A lysine on one of the target's loops stood out at this site, because the antibody's light chain both packed against it and hydrogen-bonded to it with its backbone. The target was an archaeal DUF2769 domain-containing protein, and the binder was an antibody Fv. All structures and binding outcomes here were computed, and none was checked by experiment.

Target sequence: MPVDDTKENLAICMNYCGTCPSLPYPPQPMLFCARGKSPEIIVKKGCKCPACLVYARYKLKDLYFCDIGKAP

Starting design: VH: EVQLLESGGGLVQPGGSLRLSCAASGFTVSSYNMNWVRQAPGKGLEWVSSILPYGDYTYYADSVKGRFTISRDNSKNTLYLQMNSLRAEDTAVYYCAGDLGGKGMAVWGQGTTVTVSS VL: DIQMTQSPSSLSASVGDRVTITCRSSQRIYKYLNWYQQKPGKAPKLLIFVADDLQSGVPSRFRGSGSETDFTLTISGLQPEDSATYYCQQNLPFPFTFGGGTKVEIK

The two are predicted to dock like this:
Amino acid sequence: MPVDDTKENLAICMNYCGTCPSLPYPPQPMLFCARGKSPEIIVKKGCKCPACLVYARYKLKDLYFCDIGKAP
Amino acid sequence: EVQLLESGGGLVQPGGSLRLSCAASGFTVSSYNMNWVRQAPGKGLEWVSSILPYGDYTYYADSVKGRFTISRDNSKNTLYLQMNSLRAEDTAVYYCAGDLGGKGMAVWGQGTTVTVSS
Amino acid sequence: DIQMTQSPSSLSASVGDRVTITCRSSQRIYKYLNWYQQKPGKAPKLLIFVADDLQSGVPSRFRGSGSETDFTLTISGLQPEDSATYYCQQNLPFPFTFGGGTKVEIK
């Protein structure tokens, strides 16, 4: 389910993904499930997406949207 | 080799202001989640504030929101906590702490004491 | 906010004993729980992150376990230098929260 790119969703996302052990630096675009994958190489060290309120609202199933991009 | 050093603590009257500094060496404060954690005399640890490595994302405990401001100066590799409208319950040792990779606060300073008293 | 309830608040044990400290969260936090050790007059020291991963330089007698809401720190073969207060802390979302602490004393 496609995720809306809103300020509210970004704020929710940053409460979880902002401290995610796999978050790339620089972290842009952030809100990866709505905006697309990071241009950085992702070192997968765990994923907080399943705990995220945006993940629940949009019934997401995948992990590591920072690596795979927008939710379908 | 990796060190944090707090300064700027002291005695201040209620309603006063104080700015804490945390000088970092051996790593870059702009690359990590940086935190302030406080401990009142004889009490447990309380998270106060965090600043994330990518801009203006700052977070505060409800008890300090609107009164405290976390910031950093990348050119000086230093974290700050501006504390305004201080109250007696803000009396504590204030620690700065670095979260290296989202795993937990692995690097701590030794703390600086803030006493808010008439 | 996620509340962390830690027990016991204090305990007294002998060198060589096995000590168990528990921490319970008010909501599911998966494995996003850390354990810290604090000696009097000193800053806290990270022992365990992600519930059960041992921080570099921490003796193997420290072990973390648990997930979801129930977590345990175990010290197998208590040493004199383990006399300290131990704190759990969740770091799933902001605001981060600590347990109330467990003071471990050597008899």

Residues are numbered sequentially along each chain, without an antibody numbering scheme. Those marked heavy or light belong to the binder, and all others to the target.

In the starting model, CDR-H2 placed heavy Leu52 on Gly18, heavy Pro53 on Tyr25, and heavy Tyr54 and Tyr57 on Met14 and Met30. The light chain covered the stretch from Cys47 to Ala51, including that lysine, Lys48, while CDR-L3 also reached Tyr16 and Thr19. Each variant was built from the running best and compared with it.

The first variant combined heavy Y54G with light Y32L and N91D, and was predicted to impair binding. Heavy Tyr54 had covered Met14, Pro27 and Met30, light Tyr32 had hydrogen-bonded to the Cys47 backbone and packed on Lys48, and light Asn91 had bonded to Lys48 through its backbone. No reliable pose emerged. Removing two aromatic rings may have cost too much packing, but the mutations could not be judged separately.

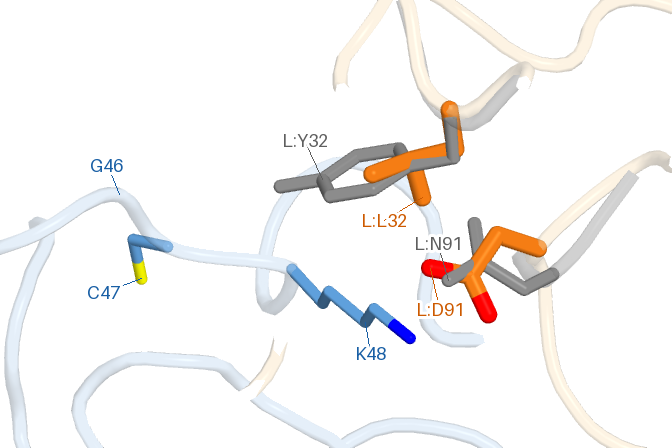
Light Y32L and N91D overlaid on the earlier pose near Cys47 and Lys48, with old side chains gray, new ones orange and target residues blue. Here and below, any dashes link polar atoms that lie close in one sampled model; the text goes by what most predictions agree on, which may be fewer bonds.

Heavy N33L, in CDR-H1, was predicted to impair binding. The asparagine had only grazed Gly18 and Thr19, yet with leucine the complex could not be modelled with confidence. A polar side chain may suit this spot beside the target's backbone, although such faint contacts explained little.

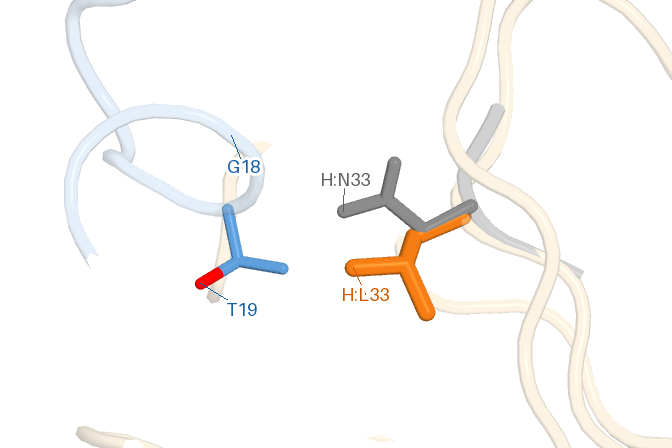
Heavy N33L overlaid on the earlier pose, beside Gly18 and Thr19.

Heavy L52S and Y54N, together with light Y32R, were predicted to impair binding. Side chains that had packed on Gly18, the Met14 patch and Lys48 all became polar, and the placement became uncertain. Lost hydrophobic surface was a plausible cause, as was a positive charge next to Lys48.

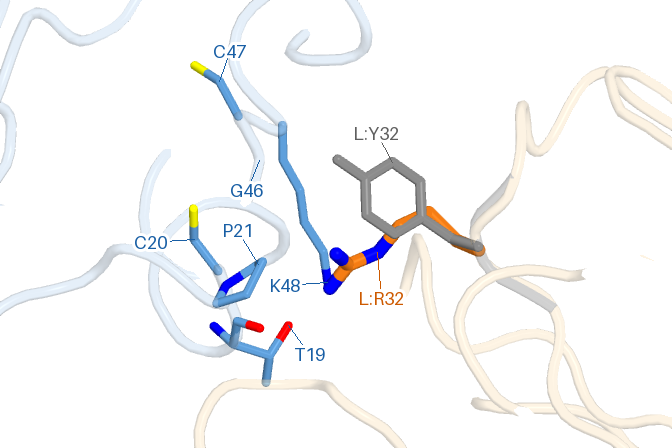
Light Y32R overlaid on the earlier pose, near Pro21, Cys47 and Lys48.

Pairing heavy G102T with light Y30S was predicted to impair binding. Heavy Gly102, in CDR-H3, had lain at the edge of Thr19 and Pro21. Light Tyr30, in CDR-L1, had hydrogen-bonded to the Pro50 backbone and packed on Ala51, a reach that serine would struggle to match. With no dependable pose, either mutation could have been responsible.

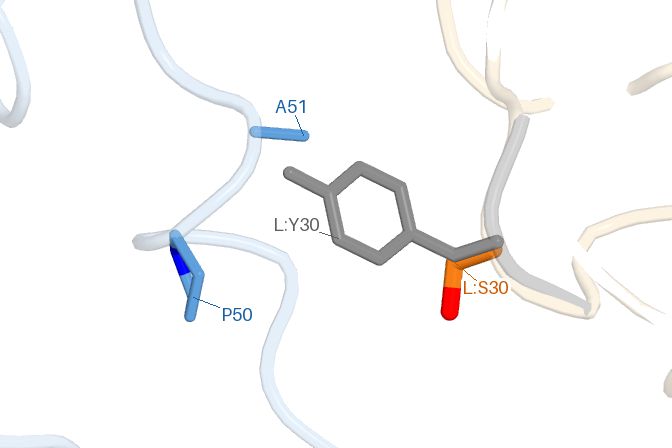
Light Y30S overlaid on the earlier pose, by Pro50 and Ala51.

Light Y32F was predicted to improve binding and became the running best. Removing the hydroxyl from this CDR-L1 residue ended its hydrogen bond to the Cys47 backbone, but the ring now packed on Pro21, Gly46 and Cys47 as well as Lys48. Elsewhere, heavy Pro53 lost contact with Tyr25. The broader fit of a nonpolar ring apparently outweighed both losses.

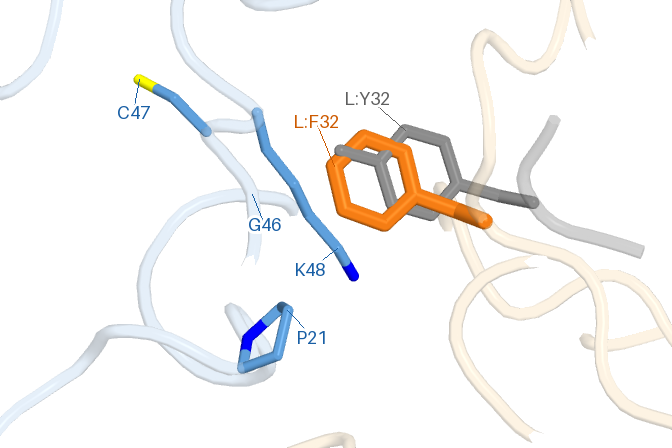
Light Y32F among Pro21, Gly46, Cys47 and Lys48.

For heavy K103P, the prediction was greatly impaired binding. The lysine had made only glancing contact with Pro21 and Lys45, so its contacts did not explain why no convincing pose remained. Proline restricts the backbone and lacks an amide hydrogen, and it may have distorted CDR-H3.

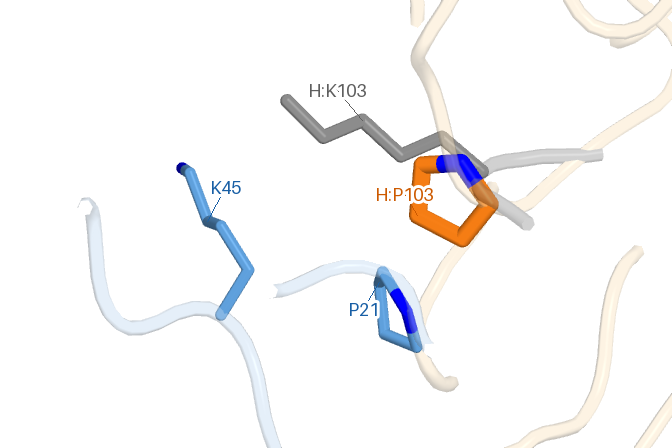
Heavy K103P overlaid on the earlier pose, near Pro21 and Lys45.

Heavy G102L was predicted to impair binding severely. The glycine had sat lightly against Thr19 and Pro21, and the leucine variant could not be placed reliably. A branched, wholly nonpolar side chain may have been a poor partner for the backbone groups along this stretch.

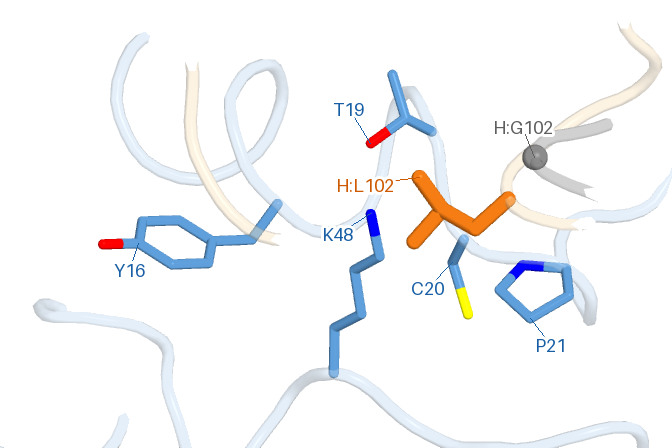
Heavy G102L overlaid on the earlier pose, near Thr19, Cys20 and Pro21.

Light P93Q, in CDR-L3, was predicted to improve binding and was carried forward. Proline had simply packed on Tyr16, a helix residue. Glutamine kept that packing and added a hydrogen bond to the same tyrosine, which probably accounted for the gain.

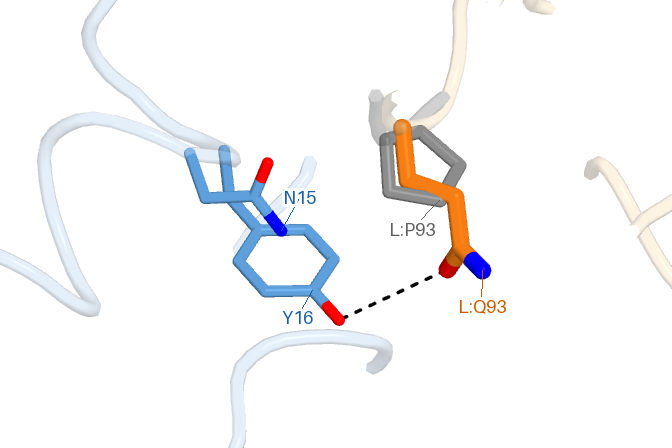
Light P93Q beside Asn15 and Tyr16.

Light V50L with light Q93R was predicted to impair binding substantially. The arginine still packed on Tyr16 but no longer hydrogen-bonded to it. In CDR-L2, light Val50 had rested on Pro21, whereas leucine only brushed Pro21 and Lys45. Light Asp53 also lost a salt bridge to Lys45, light Phe32 left Gly46, and heavy Lys103 left Pro21. The interface seemed to have loosened well beyond the mutated positions.

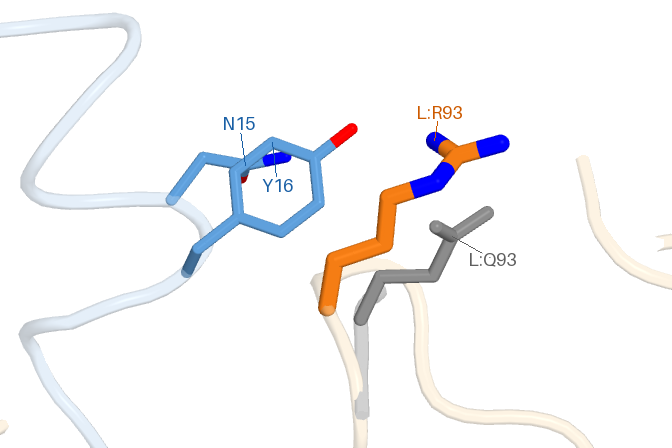
Light Q93R beside Asn15 and Tyr16.

Light D53R and L92F together were predicted to impair binding sharply. Light Asp53 had paired with Lys45, and arginine would put like charges together. Light Leu92 had packed on Lys48 and Ala51 and bonded to Lys48 through its backbone, an arrangement that a larger ring might disturb. No trustworthy pose was available to test either explanation.

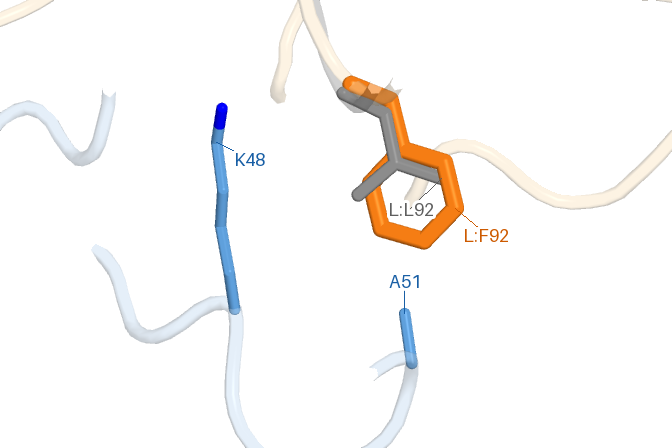
Light L92F overlaid on the earlier pose, by Lys48 and Ala51.

A large impairment of binding was predicted for heavy L100T with light Y30K. In the running best, heavy Leu100 packed on Tyr25, and light Tyr30 on Pro50 and Ala51. Both replacements were more polar, which would suit these largely nonpolar surfaces poorly, though the variant's own contacts could not be established.

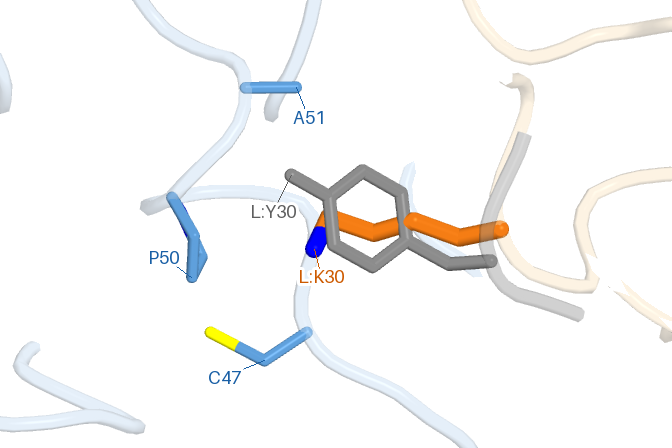
Light Y30K near Cys47, Pro50 and Ala51.

Heavy G102N was predicted to improve binding and became the running best. Where glycine had scarcely met the target, asparagine packed on Thr19 and Cys20 and hydrogen-bonded to the Cys20 backbone. The gain came even though heavy Leu52 left Gly18, heavy Tyr54 left Tyr25 and heavy Lys103 left Pro21. Leucine is similar in size and had fared badly here, so the amide's hydrogen bonding was the likely advantage.

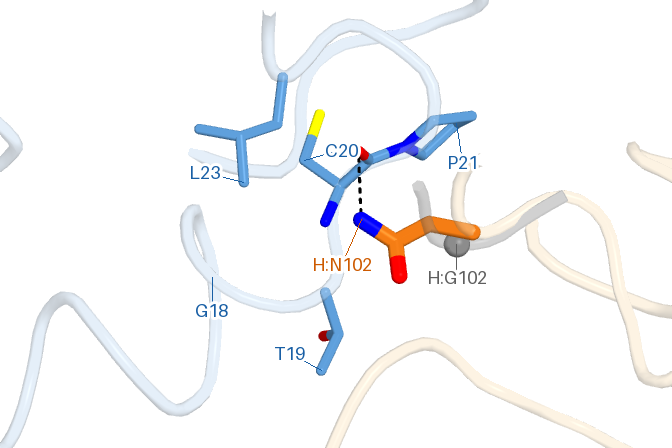
Heavy G102N alongside Gly18, Thr19, Cys20 and Pro21.

Heavy G101F was predicted to impair binding greatly. This CDR-H3 glycine had been only marginally in contact with Cys20 and Pro21, and the variant had no well-defined pose. The ring may not have been accommodated in this particular design, but the contacts gave no clear reason.

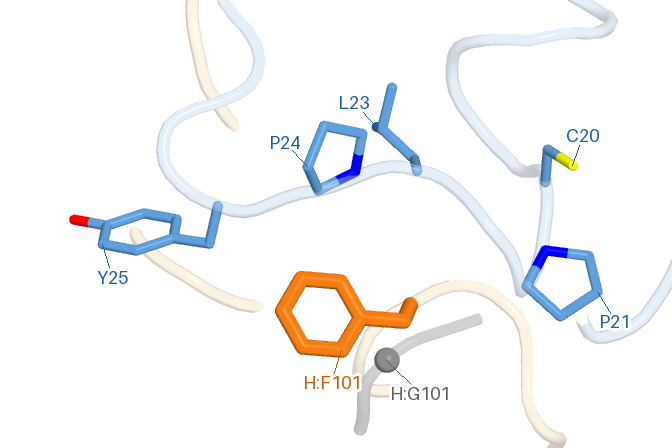
Heavy G101F overlaid on the earlier pose, near Cys20, Pro21 and Tyr25.

Heavy Y54V with light N91H and F96W was predicted to improve binding, and all three were kept. The valine held on to Met14 and Pro27 but gave up the tyrosine's contacts with Gly18 and Leu23. Light His91 retained the backbone hydrogen bond to Lys48, and light Trp96 packed on Thr19 as phenylalanine had. No new partner explained the gain, and no single mutation could be credited. The result did show that heavy position 54 could do without a ring.

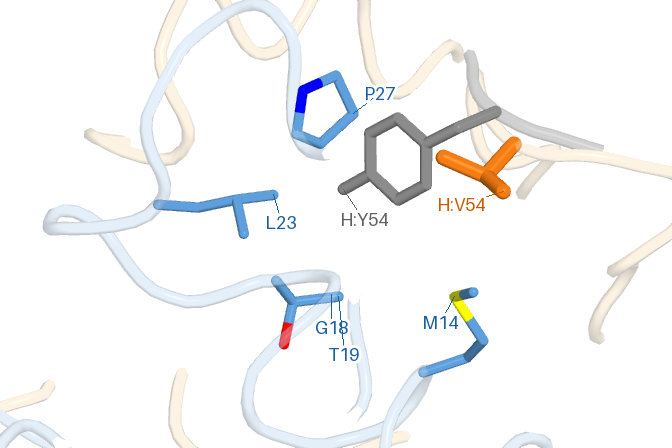
Heavy Y54V near Met14, Gly18, Leu23 and Pro27.

Light V50H was predicted to impair binding. Histidine gave up the valine's packing on Pro21 and merely skimmed Lys45, while light Asp53 lost its salt bridge to that lysine. The same bridge had broken in the variant carrying light V50L, suggesting that larger side chains here disturb the neighbouring charge pair.

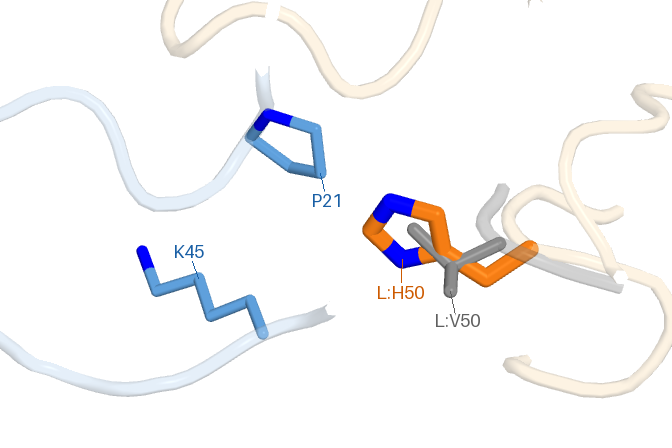
Light V50H near Pro21 and Lys45.

Heavy G101F with light Y30F was predicted to improve binding, and the pair entered the running best. Heavy Phe101 packed on Tyr25, and heavy Asn102 gained a hydrogen bond to that residue. Light Phe30 stayed on Pro50 but lost Ala51. Heavy G101F alone had been strongly unfavorable earlier, so its effect appeared to depend on context. Light Y30F, the three mutations adopted in between, or both may have made the difference.

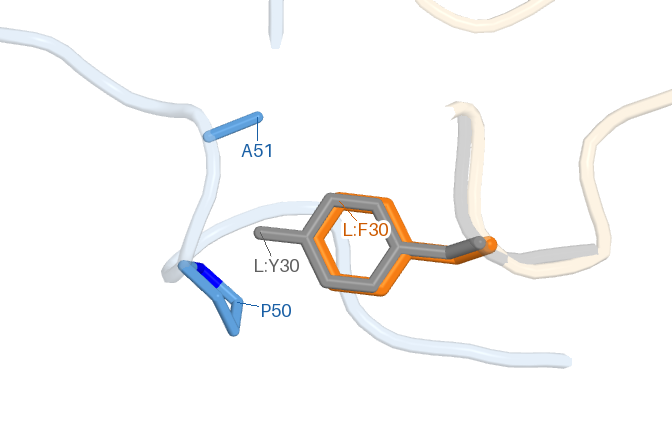
Light Y30F beside Pro50 and Ala51.

Heavy N33Y and V54G with light W96Y were predicted to impair binding severely. Heavy Asn33 had by then formed a hydrogen bond to the Gly18 backbone, which a bulky tyrosine would be unlikely to preserve. Glycine removed the side chain that had covered Met14 and Pro27, and the smaller ring at light position 96 may have fitted Thr19 differently. The modelled pose was too uncertain to apportion the loss.

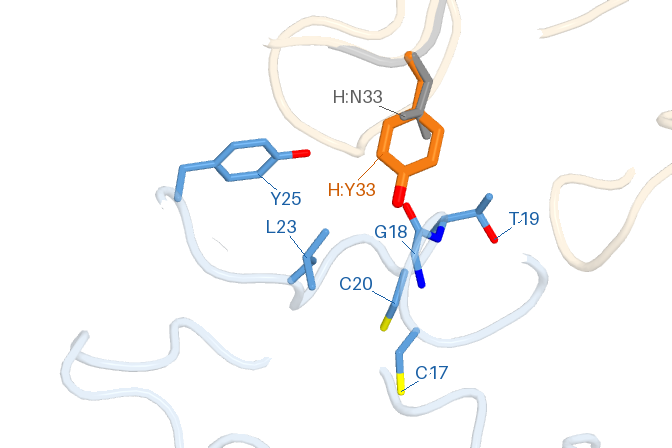
Heavy N33Y overlaid on the earlier pose, near Gly18, Thr19 and Cys20.

The best design overall carried heavy Y54V, G101F and G102N with light Y30F, Y32F, N91H, P93Q and F96W. It was predicted to bind far better than the starting design, and its interface was modelled with confidence.

Final design: VH: EVQLLESGGGLVQPGGSLRLSCAASGFTVSSYNMNWVRQAPGKGLEWVSSILPVGDYTYYADSVKGRFTISRDNSKNTLYLQMNSLRAEDTAVYYCAGDLFNKGMAVWGQGTTVTVSS VL: DIQMTQSPSSLSASVGDRVTITCRSSQRIFKFLNWYQQKPGKAPKLLIFVADDLQSGVPSRFRGSGSETDFTLTISGLQPEDSATYYCQQHLQFPWTFGGGTKVEIK

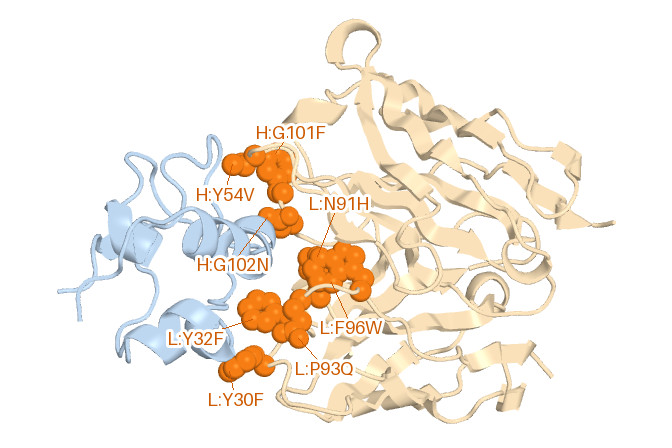
The whole final complex, with the target pale blue, the binder pale orange and side chains that differ from the start as orange spheres.

The predictions favored nonpolar packing combined with well-placed amides. The clearest evidence, from single mutations, supported phenylalanine at light 32 against Pro21 and Gly46 to Lys48, glutamine at light 93 for Tyr16, and asparagine at heavy 102, which ended up bonding to Tyr25 and to the backbone of Gly18 and Cys20. Asparagine at heavy 33 also served the Gly18 backbone, while a compact valine at light 50 covered Pro21 and left light Asp53 paired with Lys45.

The rest of the favored interface was less well isolated. Heavy Leu52, Val54 and Tyr57 covered Met14, light Phe94 and Trp96 covered Thr19, and light Phe30 lay on Pro50. Light His91 and Leu92 held Lys48 through their backbones. Heavy Tyr32 and Phe101 met Tyr25, although the phenylalanine was favored only in its later setting.

The predictions argued against leucine at heavy 33 or 102, proline at heavy 103, and larger residues at light 50. Less certainly, since these changes came in combinations, they disfavored glycine or asparagine at heavy 54, losing the rings at light 30 and 32, and placing positive charges beside the target's lysines.